Mutating an antibody Fv against a TIGR04540 family protein

A methionine in a loop, next to a glutamate and close to a helix bearing a tryptophan, marks this site on the target, a TIGR04540 family protein from Tissierellia. All structures and outcomes here are computed, and none has been measured.

Target sequence: MITYYKNQIDLANSLKNIIDKYWAMEVDEEEFIKYLKQVAEKNKDLLYKEGDYTTTVRQKLGVKRLGLLTKILENS

Starting Fv: VH: EVQLVESGGVLVKPGGSLKLSCAASGFTFSSYAMSWVRQTPEKRLEWVATINSKGTRIYYTDDVKGRFTVSRDNARNNLFLQMSHLRSEDTGIYYCSRTEGFIVIEFWGRGTTLTVSS VL: DIQMTQSPTSLSVSVGETVTITCRISENISFRLAWYQQKEGKSPQLLVYAADLLEDGVPSRFSGSGSGTQYSLKINSLQSEDFGNYYCQHNYRYPTTFGGGTKVEIK

Co-folded model of the target and the binder:
Amino acid sequence: MITYYKNQIDLANSLKNIIDKYWAMEVDEEEFIKYLKQVAEKNKDLLYKEGDYTTTVRQKLGVKRLGLLTKILENS
Amino acid sequence: EVQLVESGGVLVKPGGSLKLSCAASGFTFSSYAMSWVRQTPEKRLEWVATINSKGTRIYYTDDVKGRFTVSRDNARNNLFLQMSHLRSEDTGIYYCSRTEGFIVIEFWGRGTTLTVSS
Amino acid sequence: DIQMTQSPTSLSVSVGETVTITCRISENISFRLAWYQQKEGKSPQLLVYAADLLEDGVPSRFSGSGSGTQYSLKINSLQSEDFGNYYCQHNYRYPTTFGGGTKVEIK
Repeated sequence: MITYYKNQIDLANSLKNIIDKYWAMEVDEEEFIKYLKQVAEKNKDLLYKEGDYTTTVRQKLGVKRLGLLTKILENS
Repeated sequence: EVQLVESGGVLVKPGGSLKLSCAASGFTFSSYAMSWVRQTPEKRLEWVATINSKGTRIYYTDDVKGRFTVSRDNARNNLFLQMSHLRSEDTGIYYCSRTEGFIVIEFWGRGTTLTVSS
Repeated sequence: DIQMTQSPTSLSVSVGETVTITCRISENISFRLAWYQQKEGKSPQLLVYAADLLEDGVPSRFSGSGSGTQYSLKINSLQSEDFGNYYCQHNYRYPTTFGGGTKVEIK
């Protein structure tokens, strides 16, 4: 799976798609969590601005997906 | 609006067989994992089975393995629970449910009542 | 299997009181806990998932908290429609299991 992204839109789309696949139980939970943590670490400048999620990520994911993402990233 | 309507629950003698059905509407059924959860007469909740969106990954609680089979028809938006070798301990209300990450039961159906008694 | 201990088993309370229900788990489940409400004669409904995330449409008087092996559901200023049974559920691994339930009833 791709872990580096060129822009915020591609990052946000990939996060949305993998979260949706996780909710559908189409991906293994351990691999899902590992992937999210890797993507967040490798794409900090696209994911965050001034300590908050970027506008593109917020808009593309929505509140529910962002809540899950935040929960996973906060629990190493 | 999400709707899940179960049917097929009746009185069955021990050792009998029964198939429960669940009709789903108001969402893209083929995009979601689904579960069966039952509630005993004592009001305890027990997870029974989960099936992923494609029907390729299926999980059962231990005491129903080999007796219950979960399936889905994504073209007709139906979830099924085929049960055999029924026991009195299988008595309860059976809920069809839409499941999301961490096996969270986001939406519950209306329930259908199975009674296993002689 | 993961053991779930829900307390109290029942509560007798008045409208406007604050209620706290606790779920203790036999091992660390790392926020993988949900709370459900079941009103008399109705199906259960999801209130909280991932320990403290509120499901859409659930009133803000409900909140979840906790970590590791102990989690709580809080109902601030209980309303008449909040009476019923409450269940916790771990979703850490198969089999997922539920707590024994807490009946919240009018005093």

Binder residues carry HC for the heavy chain or LC for the light chain, and residues without a prefix belong to the target. Numbering runs sequentially along each chain and follows no antibody scheme. At the start, CDR-H2 meets A24, M25 and E26, CDR-H3 reaches Y22, W23 and K64, and the light chain faces E29, K64 and K71. Each mutant is made from the running best, initially the starting Fv, and compared with it.

Is HC S53D + LC D52G likely to hurt the interaction, given that HC S53 hydrogen-bonds to E26 and the A24 backbone while LC D52 forms a salt bridge with K71? Yes, it is predicted to hurt, and the starting Fv stays. The aspartate keeps the A24 bond but brings negative charge beside E26, and the glycine only grazes K71. Repulsion and the lost ion pair may outweigh a new bridge from HC K54 to E26.

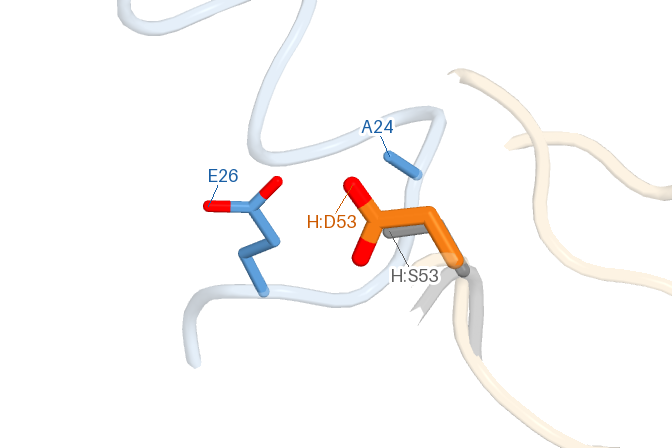
HC S53D beside A24 and E26, with the old side chain gray, the new one orange and target residues blue. Dashes in these pictures mark polar contacts in a single prediction; the text goes by what most predictions agree on, which may be fewer bonds.

What happens to affinity when LC D52W + LC L53Y replaces the aspartate paired with K71 and the leucine resting on G67? Predicted affinity falls sharply, and neither mutation is kept. The mutant cannot be placed reliably on the target, so its contacts are unknown. The large rings may crowd the helix, and neither can offset the lysine's charge.

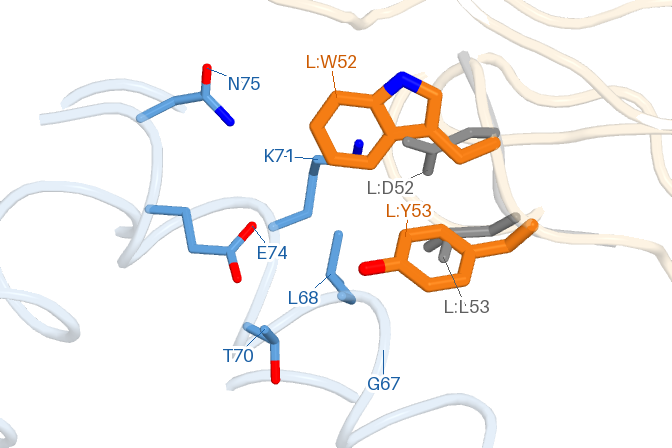
LC D52W + LC L53Y laid onto the earlier design's pose, near G67, L68 and K71.

In which direction does HC E100M + LC T96S push binding, when HC E100 lies against W23 and pairs with K64, and LC T96 has no stable contact? Upward, by prediction, and this becomes the running best. The methionine lies against both W23 and K64, HC A33 gains contact with A24, and HC F102 loses its hydrogen bond to Y22. A nonpolar chain plausibly suits the indole ring and the lysine's hydrocarbon stem, while HC E106 and LC E55 still balance its charge. The share owed to LC T96S is unknown.

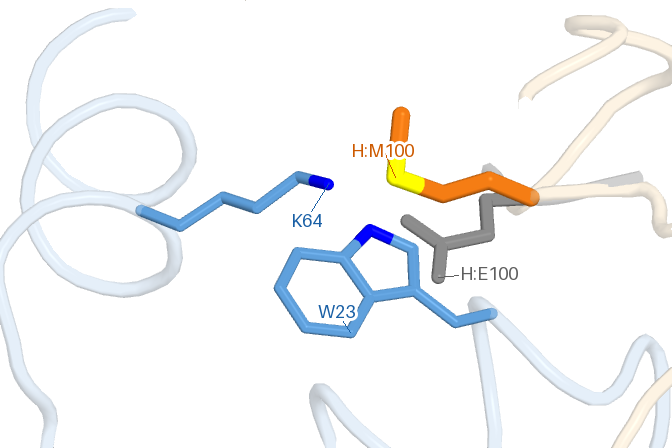
HC E100M with target residues W23 and K64.

Would HC S31D + LC Y49M hurt how the binder sticks, with HC S31 just brushing A24 and framework residue LC Y49 leaning on K64? No, the prediction shows no real effect, and the running best stands. Each new residue touches the target much as the old one does, which may explain the tie, although LC A50 slips off K71.

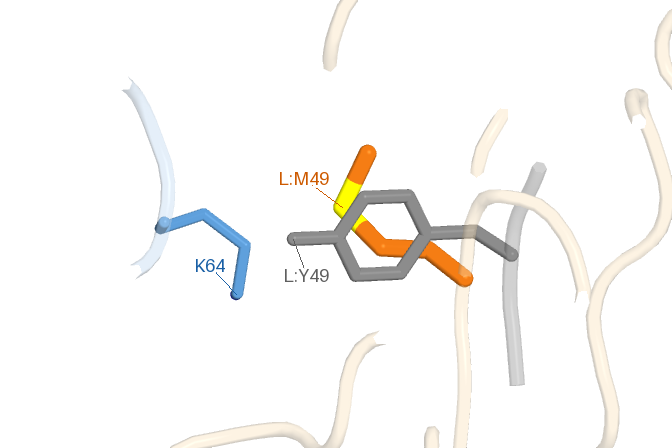
LC Y49M with target residue K64.

True or false: HC I103A + LC Y94L, which changes an isoleucine with no lasting contact and a tyrosine that grazes M25, would outperform the running best? True, it is predicted to bind better, and both mutations carry forward. Neither new residue holds the target, but HC N52 now rests on E26 and HC F102 on M25. Smaller side chains may let neighbouring residues settle differently.

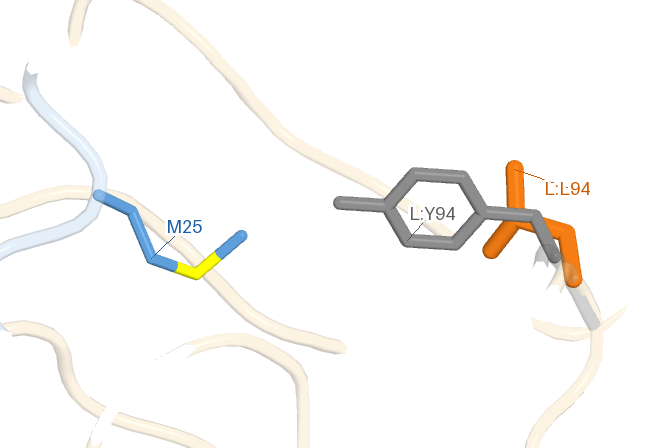
LC Y94L with target residue M25.

Gain, loss or no change from HC N52R + LC E55V, where HC N52 nestles against M25 and hydrogen-bonds to E26, and LC E55 pairs with K64? A large predicted loss, so the mutant is dropped. The arginine bonds only to the M25 backbone, HC S53 and HC K54 lose backbone bonds, and the valine leaves K64. A disturbed CDR-H2 and the missing salt bridge could both contribute.

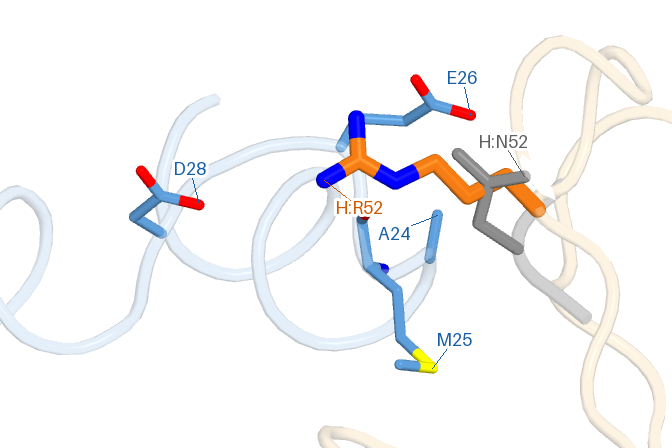
HC N52R among A24, M25, E26 and D28.

Is HC S53P + LC R32Y likely to harm an interface where HC S53 bonds to A24 and E26, and LC R32 forms a salt bridge with E29? Yes, the predicted harm is severe, and the running best stays. Proline, lacking both a hydroxyl and a backbone NH, touches A24 and E26 without hydrogen bonding. Tyrosine bonds to E29 but has no charge to offer it. Either change could be costly.

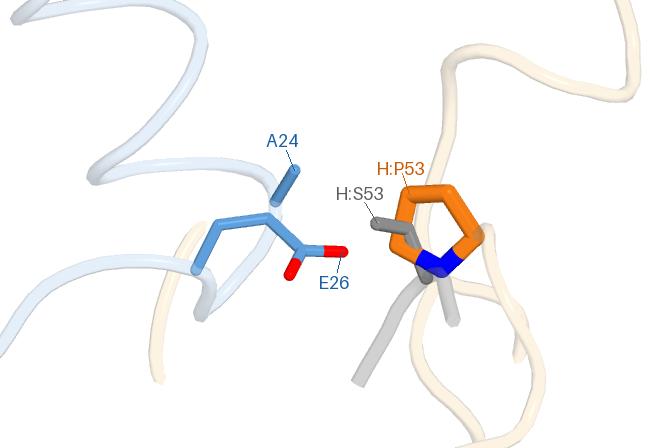
HC S53P with A24 and E26.

What happens to affinity with HC T56S + LC N91M, at positions that have no settled contact with the target? Computed affinity falls, and both are discarded. The new residues also stay clear of the target, and HC N52 loses its snug fit against E26. The contacts do little to explain this result.

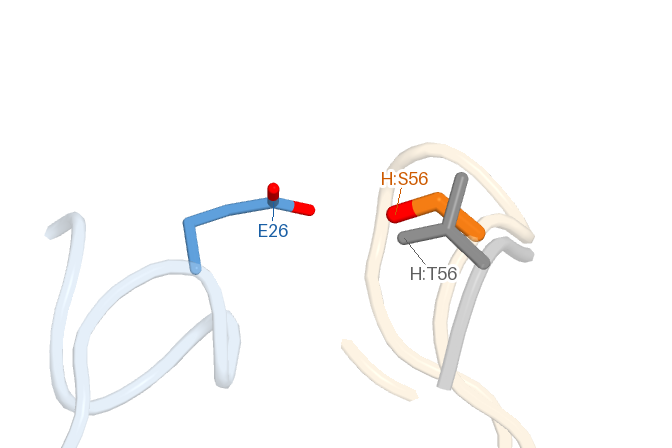
HC T56S with target residue E26.

Which way does LC F31L + LC R32N move binding, given that LC F31 covers K71 and N75 and LC R32 pairs with E29? Steeply downward in the prediction, so neither is kept. The leucine only skims K71 and N75, and the asparagine loses E29. Both replacements probably lack the reach of the originals, and asparagine also lacks the charge.

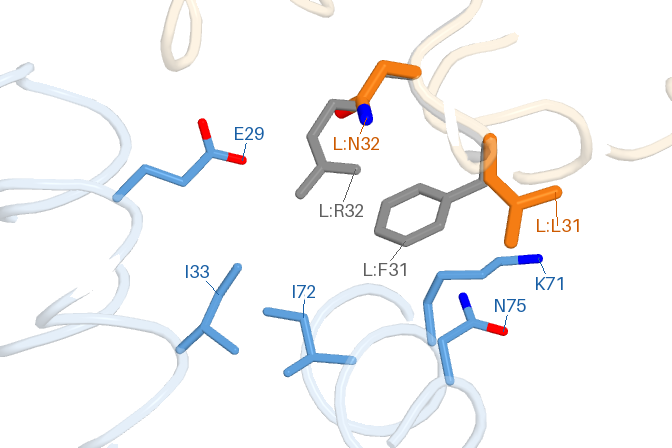
LC F31L + LC R32N near E29, K71 and N75.

Would HC G101Y + LC R32S weaken the hold, when the HC G101 backbone bonds to that of W23 and LC R32 bridges to E29? Yes, it is predicted to hurt badly, and the mutant is set aside. The tyrosine presses against W23 and L68, but the backbone bond disappears, and the serine does not engage E29. Added nonpolar contact apparently cannot repay these polar losses.

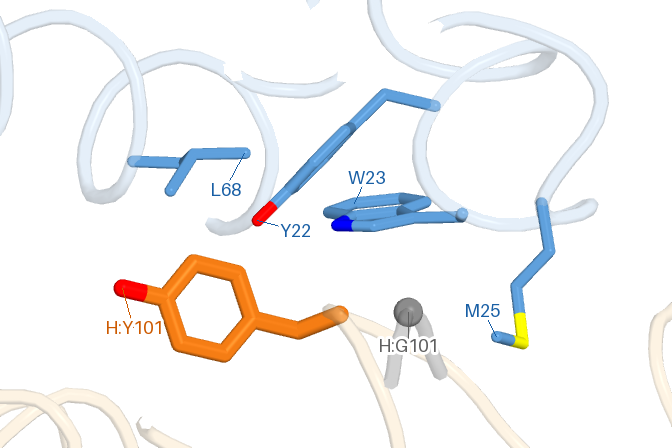
HC G101Y among Y22, W23, M25 and L68.

True or false: HC A33V + HC S53K, replacing the alanine against A24 and M25 and the serine bonded to A24 and E26, would beat the running best? False, it is predicted to fall far short and is not kept. The lysine forms a salt bridge with E26 but gives up the serine's hydrogen bonds, while the valine, HC T50 and HC N52 all lose M25. Extra bulk may displace the target loop despite the favorable charge.

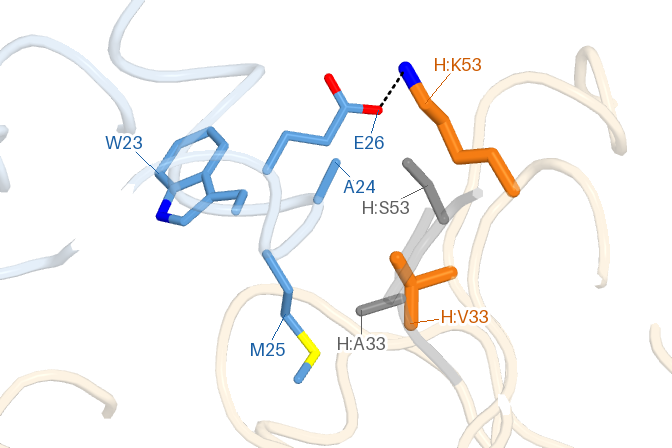
HC A33V + HC S53K beside W23, A24, M25 and E26.

Gain, loss or no change from HC I105A + LC Y49M, where HC I105 has no persistent contact and LC Y49 lies along K64? A predicted gain, making this the running best. The methionine keeps the K64 contact and the alanine makes none, so the contacts offer no explanation. The earlier tie involving LC Y49M hints at a role for HC I105A, but the partner mutation and background differ.

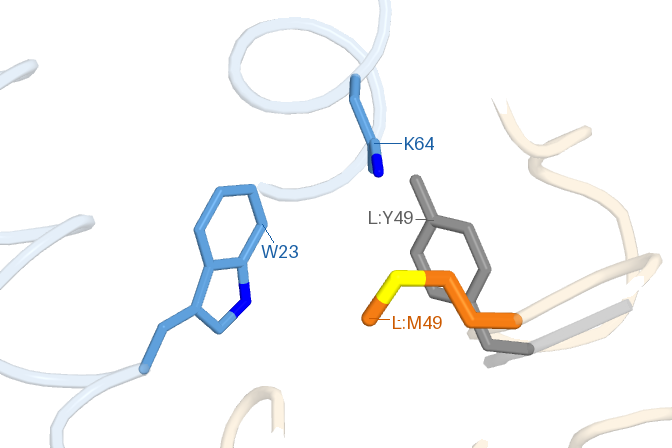
LC Y49M with W23 and K64.

Is HC S53D + LC R32L likely to hurt, with the serine hydrogen-bonded to A24 and E26 and the arginine paired with E29? Yes, predicted binding is far weaker, and the running best remains. Aspartate again sits near the like charge of E26, which loses its bond to HC N52, and leucine scarcely reaches E29. A new bridge from HC R57 to D28 seems too little compensation.

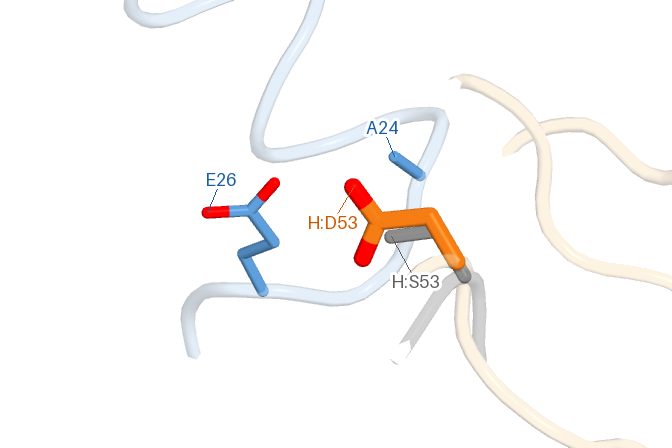
HC S53D with A24 and E26.

What happens to affinity when HC A33L + LC E55V alters the alanine touching A24 and M25 and the glutamate paired with K64? Modelled affinity drops steeply, so both are left behind. Leucine keeps the alanine's partners, but HC T50 and HC N52 lose M25, and HC N52 loses its E26 bond. The mutant containing HC A33V shows the same losses, which suggests crowding. Giving up the K64 salt bridge may add to the cost.

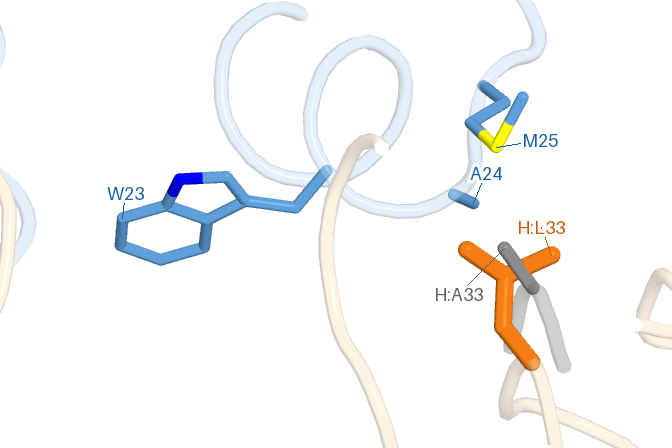
HC A33L beside W23, A24 and M25.

In which direction does LC L53A + LC E55Y push binding, given that LC L53 sits on G67 and LC E55 bridges to K64? Far downward, as computed, and the mutant is dropped. Alanine loses G67, tyrosine only brushes K64, and LC M49 also comes away from that lysine. The light chain probably loosens its hold on this helix.

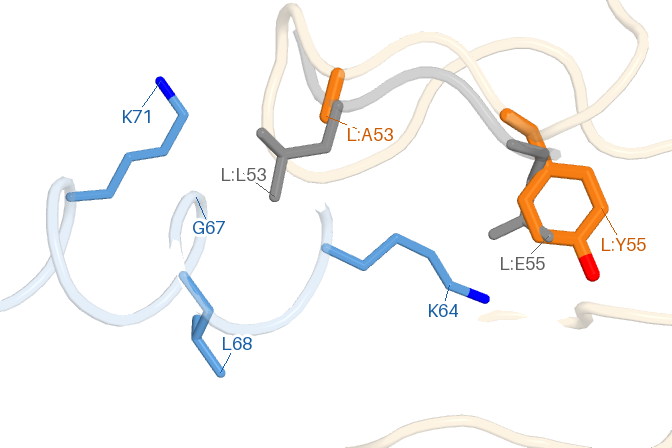
LC L53A + LC E55Y near K64, G67, L68 and K71.

Would HC T99V + HC G101E hurt, when HC T99 lightly touches W23 and HC G101 bonds to its backbone? Yes, it is predicted to hurt, and neither carries forward. The valine remains marginal, while the glutamate keeps the backbone bond and lies against Y22 and W23. Placing an unpaired charge against aromatic residues may cost more than the added contact returns.

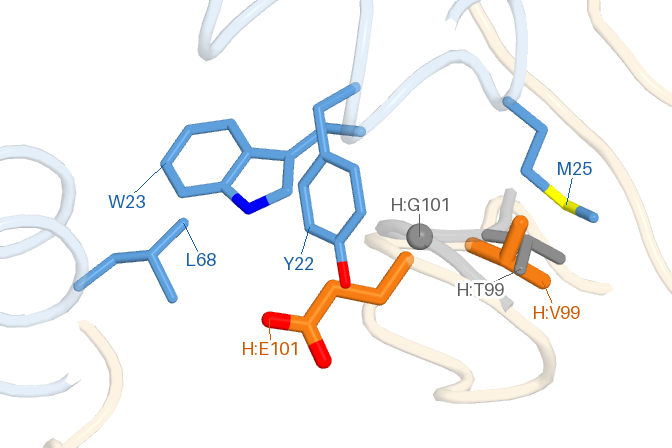
HC T99V + HC G101E among Y22, W23, M25 and L68.

True or false: HC M100F + LC L53T, changing the methionine against W23 and K64 and the leucine on G67, would outperform the running best? False, the two are predicted to tie, and the running best stays. Phenylalanine keeps the methionine's partners, threonine shifts to V63 and K64, and LC D56 gains a salt bridge with K64. The new contacts may offset the loss of G67.

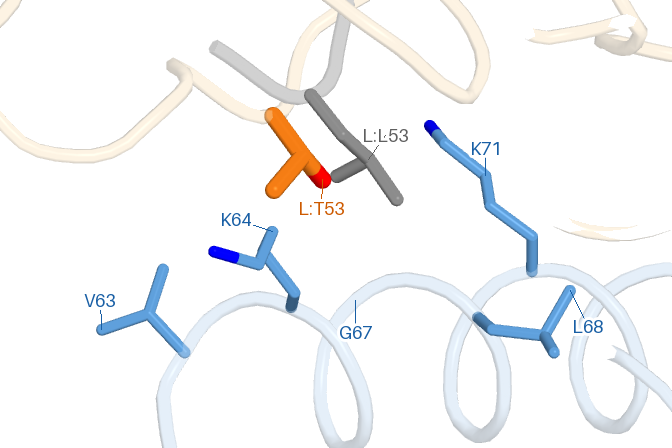
LC L53T near V63, K64 and G67.

The overall best design carries HC E100M + HC I103A + HC I105A + LC Y49M + LC Y94L + LC T96S. It is predicted to bind far better than the starting Fv, and its interface is modelled with confidence.

Final Fv: VH: EVQLVESGGVLVKPGGSLKLSCAASGFTFSSYAMSWVRQTPEKRLEWVATINSKGTRIYYTDDVKGRFTVSRDNARNNLFLQMSHLRSEDTGIYYCSRTMGFAVAEFWGRGTTLTVSS VL: DIQMTQSPTSLSVSVGETVTITCRISENISFRLAWYQQKEGKSPQLLVMAADLLEDGVPSRFSGSGSGTQYSLKINSLQSEDFGNYYCQHNYRLPSTFGGGTKVEIK

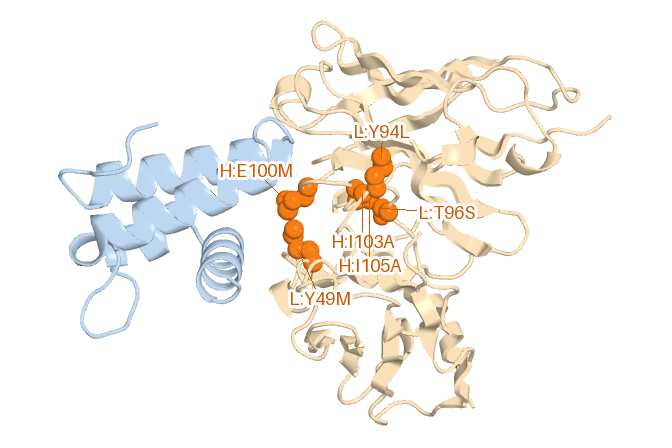
The whole final complex, with the target pale blue, the binder pale orange and side chains that differ from the start as orange spheres.

Around A24, M25 and E26, the predictions favor a close fit: a small HC A33, compact hydrogen-bonding residues at HC N52 and HC S53, and HC T50, HC Y59 and HC F102 against the methionine. Beside W23 they favor glycine at HC 101 and a nonpolar side chain, methionine or perhaps phenylalanine, at HC 100. Alanines at HC 103 and HC 105, away from direct contact, accompany predicted gains.

Elsewhere they favor complementary charges, with LC R32 facing E29, LC D52 facing K71, and LC E55 and HC E106 facing K64, along with an aromatic LC F31 over K71 and N75. They argue against removing those light-chain salt bridges, enlarging HC 33, HC 52 or HC 101, putting aspartate, proline or lysine at HC 53, and placing large rings at LC 52 and LC 53 together. Because every mutant pairs two mutations, each preference at a single position remains an inference.